Student: The target is the crossover junction endodeoxyribonuclease RuvC.

Its sequence is: MRVIGIDPGTAIVGYGIIDYDKNKYSIVDYGVVLTSKDLSTEERLEIVYDEIDKILKKYKPEFMAIEDLFYFKNNKTVISVAQARGVILLAGKQNNIAMTSYTPLQVKIGITGYGKAEKKQIQQMVQKFLGLSEIPKPDDAADALAICITHINSLGSKLSFGRTNNLNKIVVPSGTNKISLEEYKNLLKK

The starting minibinder is: GVNIDLDPKGRYAVIHFGPESDARKAFKKYLRALRRMNTKESRSLKKIMKKVYKEYFGEDYDENDN

A model of the two together, with the target as the first chain:
Amino acid sequence: MRVIGIDPGTAIVGYGIIDYDKNKYSIVDYGVVLTSKDLSTEERLEIVYDEIDKILKKYKPEFMAIEDLFYFKNNKTVISVAQARGVILLAGKQNNIAMTSYTPLQVKIGITGYGKAEKKQIQQMVQKFLGLSEIPKPDDAADALAICITHINSLGSKLSFGRTNNLNKIVVPSGTNKISLEEYKNLLKK
Amino acid sequence: GVNIDLDPKGRYAVIHFGPESDARKAFKKYLRALRRMNTKESRSLKKIMKKVYKEYFGEDYDENDN
């Protein structure tokens, strides 16, 4: 199974591509699409569409996981991110890719099992899932990888102890790959 | 490794963080190319790429690298 994760943004769009097979996460590619701030909105959106479409045609993922828009932004940033998100969704639709959105809270729970997880804890878990020697950088690309893993984990439901702190009845995402309760607790201690 | 696909007009770039190549050489090559283009668009893109450089290496890009 191949999944692309997208962190939509204005000047920086993060992406990450993970193969999941036989309980193993493998990085295929991850990166960023950068656009000059001096471009018109239309030119920037054309570039974002074209470059994401090229990535989708090259790697042919079965699923796209994308960050949900509606959670925490001021109106100016939200509009620009919504525009970029819209052309990325269009590229996904035209490539016949199944698409799902995830909120920042769903990503925290999907990665760590904990709704109050800090950014560093999420990054350390991403490193562990992928078997990397270092935390992936830049942050926009790492965030895209986190969204991708959240989708993979949400496809199965076997992590029964993923909740460590439940302030709002947070539902732990399911995945086909599981970590043991003991492994999960150990990641949180670090 | 790092591979960079740079627009010849300096309007956009795609940075791939694959498993091969010397990351410092890749960034330096394309930051120098953006500097030589010296358009409004390429200067703005260079600022963004320097930000990515700083996140990746934990240090500022040295503009005086000959």

Tutor: All the structures and binding effects here are predicted rather than measured, so experiments might show something different.

Student: What does the first step, S44Q/M49I on the binder, do?

Tutor: It scores below the starting design, which remains the baseline. Binder S44 hydrogen bonds to the backbone of target K37, whereas glutamine only grazes that loop. I49 sits more closely against target L34 than methionine does, but binder L45 loses contact with target T35. The losses may outweigh the added packing.

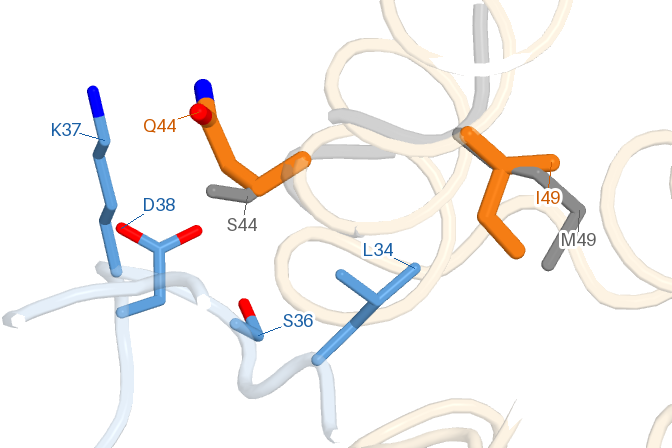
S44Q/M49I near target L34, S36, K37 and D38, with old side chains gray, new ones orange and target residues blue. The close-ups each come from a single predicted structure, whose polar contacts are dashed; the description keeps to bonds found in a majority of the models.

Student: What about Y12I/H16Y?

Tutor: That pair is predicted to impair binding. Binder Y12 lies against target T35, I47 and E51, and the smaller isoleucine no longer reaches T35. Binder H16 hydrogen bonds to target Y15 and D29, which tyrosine merely brushes. Either loss could be responsible.

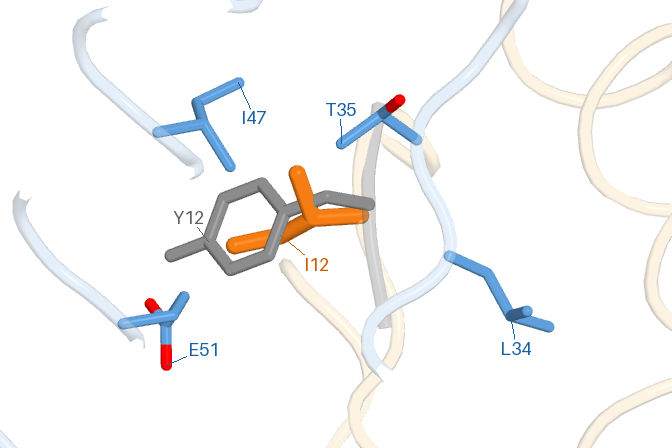
Y12I beside target L34, T35, I47 and E51.

Student: How does A13Y/I48W fare?

Tutor: It comes out far behind in the prediction. In the baseline, binder A13 forms a backbone hydrogen bond with target L34, and binder I48 nestles against target I12 and L34. The variant cannot be placed reliably on the target, so its contacts are unknown. Crowding by the large rings is one possible cause.

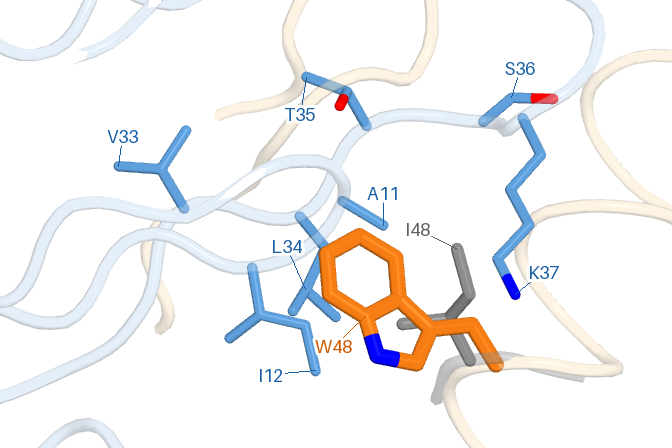
I48W, with the variant overlaid on the earlier pose, among target A11, I12 and V33 through K37.

Student: And K40Q/E41K?

Tutor: The modelled interface deteriorates. Binder Q40 keeps lysine's contact with target D38 and adds a hydrogen bond to it, and binder S44 bonds to D38 too. Binder K41 retains the backbone bond to target S36, touches D38 and L39, and forms a salt bridge with E43. These apparent gains leave the result unexplained.

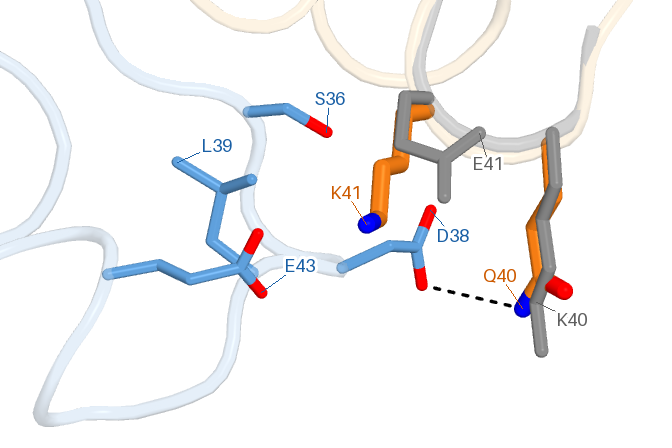
K40Q/E41K with target S36, D38, L39 and E43.

Student: What happens with E41P/M49G?

Tutor: It scores far below the baseline. Proline keeps the backbone bond to target S36 and adds contact with L39, while glycine gives up methionine's faint touch on target L34. Both positions lie in the binder's second helix. Proline and glycine often destabilize helices, so the cost may lie in the fold.

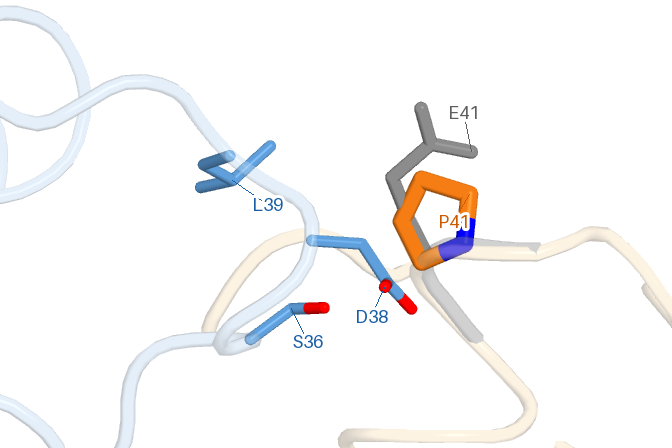
E41P near target S36, D38 and L39.

Student: What does G18Y/I48L do?

Tutor: It is predicted to improve binding, and becomes the baseline. In a binder loop, G18 hardly reaches target D29, but tyrosine spreads along the target strand over I27, V28, D29 and Y30. In the helix, L48 keeps target I12 and L34 and adds A11. Binder S44 also switches its hydrogen bond from the target's K37 backbone to D38. Burying more surface probably helps, though this step cannot divide the credit between the substitutions.

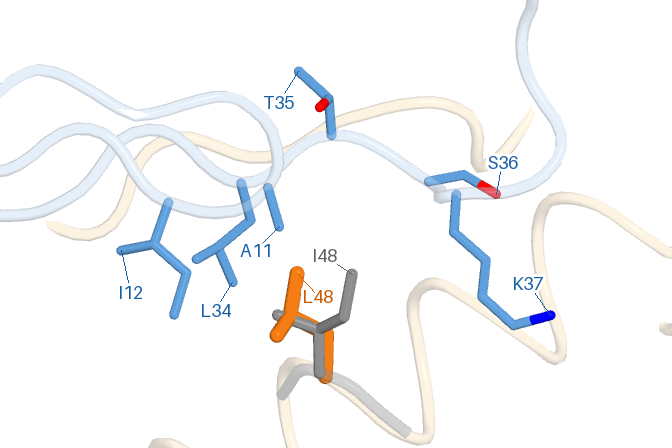
I48L among target A11, I12 and L34 through K37.

Student: With those carried forward, how about F17M?

Tutor: It comes out behind in the prediction. Methionine preserves the backbone hydrogen bond to target Y30 and the packing against Y30 and P138, but loses G31. A flat ring may cover that target glycine better than a flexible chain can.

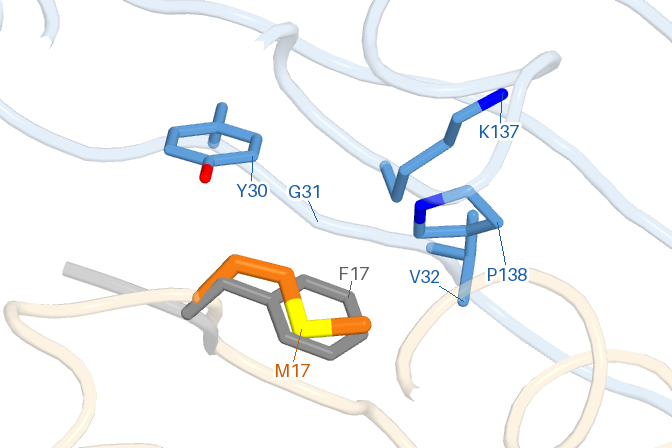
F17M beside target Y30, G31, V32, K137 and P138.

Student: And E41A?

Tutor: The modelled interface improves, so E41A joins the baseline. Alanine keeps the hydrogen bond to target S36, which needs only the binder's backbone. Elsewhere, binder E20 gains a hydrogen bond to target Y30, binder S44 returns from target D38 to the K37 backbone, and binder E55 sits near the like-charged target D140. Removing a negative charge near target D38 might help, but E41K and E41P also do that, in pairs that fall behind. Alanine's small size and preference for helices may matter too.

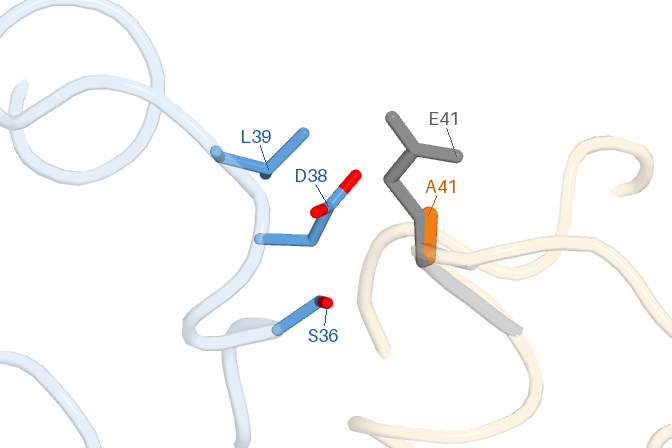
E41A with target S36, D38 and L39.

Student: How does A13V/H16R compare?

Tutor: It is predicted to diminish binding sharply. Binder V13 keeps the backbone bond to target L34 and adds packing there. R16, however, loses histidine's hydrogen bonds to target Y15 and D29 and brings positive charge near target K58. Binder L48 also loses target I12, and binder E20 loses target Y30. New contacts from binder Y12 and L45 apparently fail to compensate.

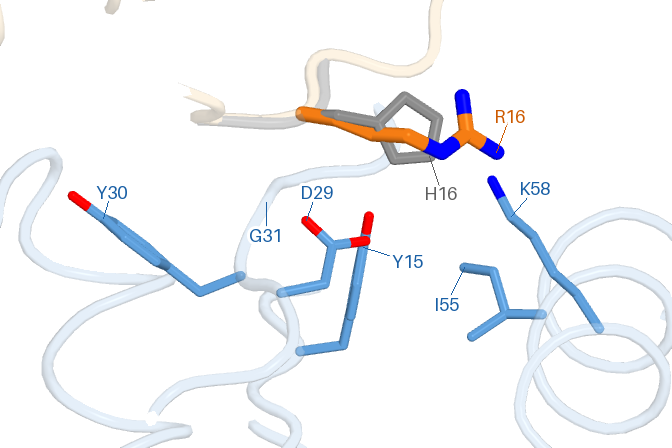
H16R among target Y15, D29, Y30, G31, I55 and K58.

Student: What comes of V14M?

Tutor: It scores below the baseline. On the binder's second strand, V14 rests against target V33 and E51. Methionine keeps E51 but trades V33 for target Y15 and I55, and binder E20 loses its bond to target Y30. A short, branched side chain may suit this strand better.

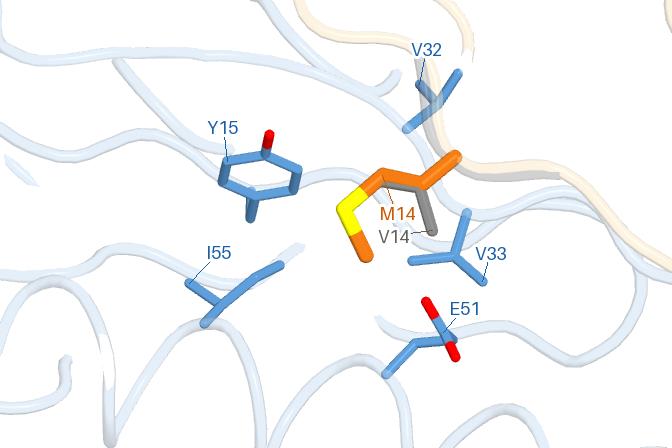
V14M near target Y15, V32, V33, E51 and I55.

Student: What about E20Y?

Tutor: The modelled interface deteriorates greatly. The glutamate in this binder loop hydrogen bonds to target Y30, while tyrosine finds no lasting partner on the target. As the only substitution in this step, it suggests that the glutamate matters, plausibly through that bond.

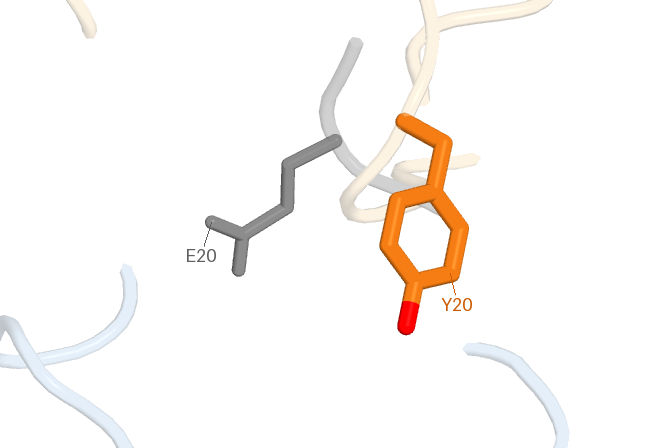
E20Y, with the old binder overlaid on the new pose and no target residue near enough to draw.

Student: How does V14K/A41R turn out?

Tutor: It falls far behind in the prediction. Binder K14 keeps target V33, reaches I55 and forms a salt bridge with E51. Binder R41 keeps the backbone bond to target S36 and adds contact with D38. Binder E20 again loses target Y30. That loss, or the cost of confining long charged side chains, may outweigh the salt bridge.

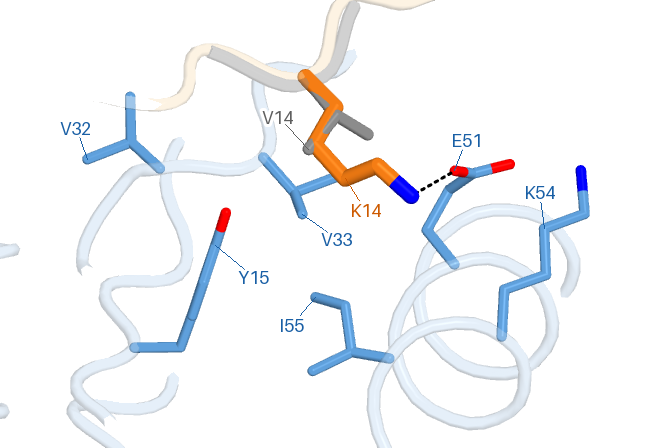
V14K among target Y15, V32, V33, E51, K54 and I55.

Student: And F17Y/E20A?

Tutor: This pair is predicted to impair binding severely. Binder Y17 retains phenylalanine's contacts and adds target V32 and A141. Alanine cannot make E20's bond to target Y30, and binder E55 loses its bond to the backbone of target D139. Given E20Y, losing the glutamate is a likely contributor, but the effect of Y17 alone is unknown.

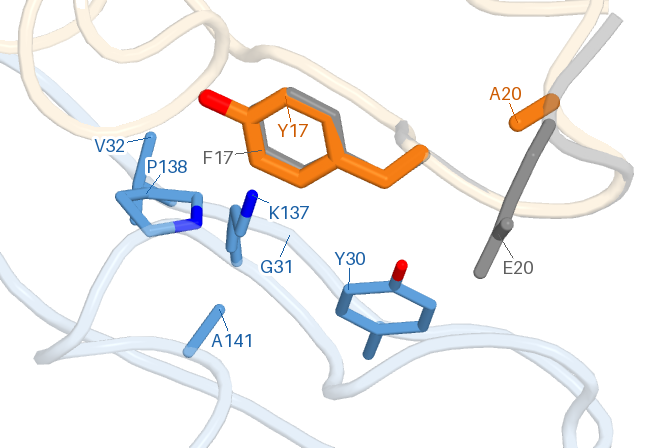
F17Y/E20A with target Y30, G31, V32, K137, P138 and A141.

Student: What does K40W/L48I do?

Tutor: It scores far below the baseline. Binder K40 leans against target D38, which tryptophan only skims. Returning to isoleucine at binder position 48 keeps target I12 and L34 but gives up A11, and binder E20 loses its bond to target Y30. Both substitutions reduce packing, so either may contribute.

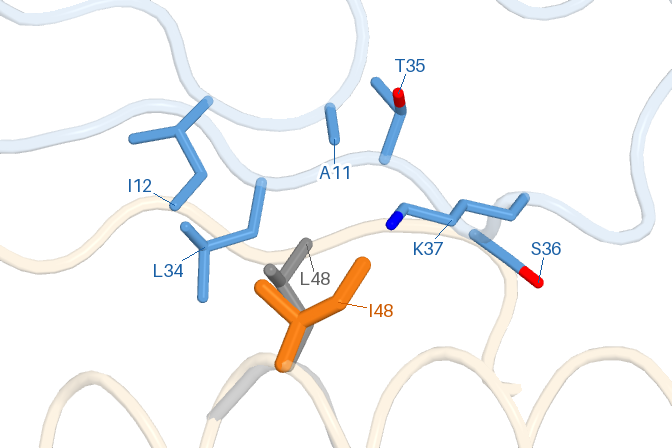
L48I beside target A11, I12 and L34 through K37.

Student: How about Y18F/E20L?

Tutor: It is predicted to diminish binding greatly. Binder F18 covers target I27, D29 and Y30 just as tyrosine does in the baseline, while L20 replaces the hydrogen bond to target Y30 with a glancing contact. That again points to the glutamate, although a role for the Y18 hydroxyl cannot be excluded.

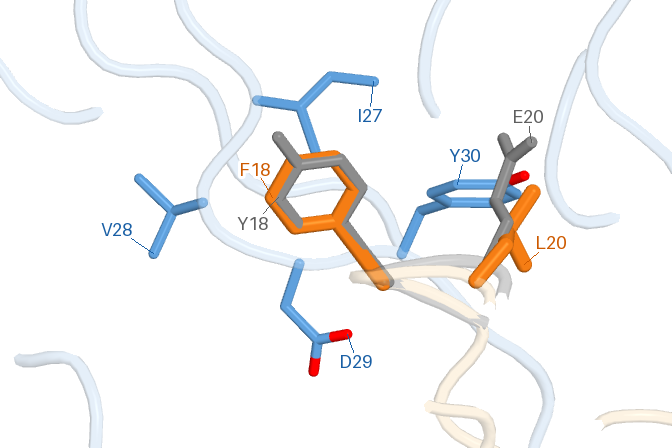
Y18F/E20L along target I27, V28, D29 and Y30.

Student: Which design is best overall?

Tutor: The one carrying G18Y/E41A/I48L. It scores far above the start, and its interface is predicted with confidence.

Its sequence is: GVNIDLDPKGRYAVIHFYPESDARKAFKKYLRALRRMNTKASRSLKKLMKKVYKEYFGEDYDENDN

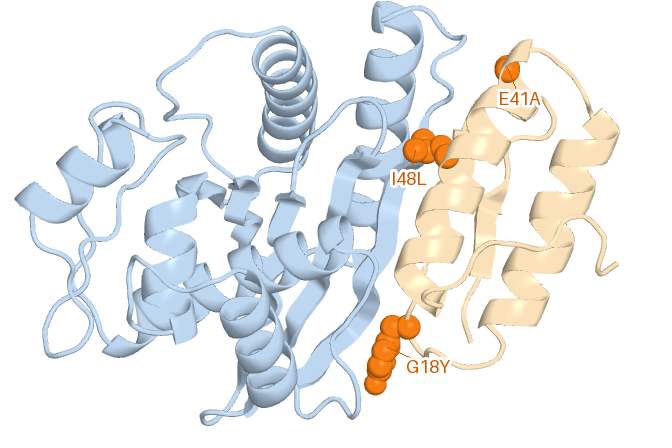
The whole final complex, with the target pale blue, the binder pale orange and side chains that differ from the start as orange spheres.

Student: So what does this target want from a binder?

Tutor: The predictions favor a strand that pairs with the target's own, with binder R11, A13, I15 and F17 making backbone hydrogen bonds to target S36, L34, V32 and Y30, respectively. Along this stretch of the binder, they favor aromatic rings at 12, 17 and 18, a compact valine at 14, histidine at 16 to bond with target Y15 and D29, and glutamate at 20 to bond with target Y30.

On the binder's helix, they favor alanine at 41 and leucine at 48, which joins L45 and V52 in a hydrophobic cover over target L34. Binder K40 and S44 meet the target loop at D38 and K37. The preferences at 12, 16, 18, 40, 44 and 48 are less certain, since they come only from paired substitutions.

The predictions argue against replacing binder E20 or lengthening V14 and, more tentatively, against bulky rings at 13 and 48, positive charge at 16, and proline or glycine in the helix. An extra contact or salt bridge does not by itself ensure better predicted binding.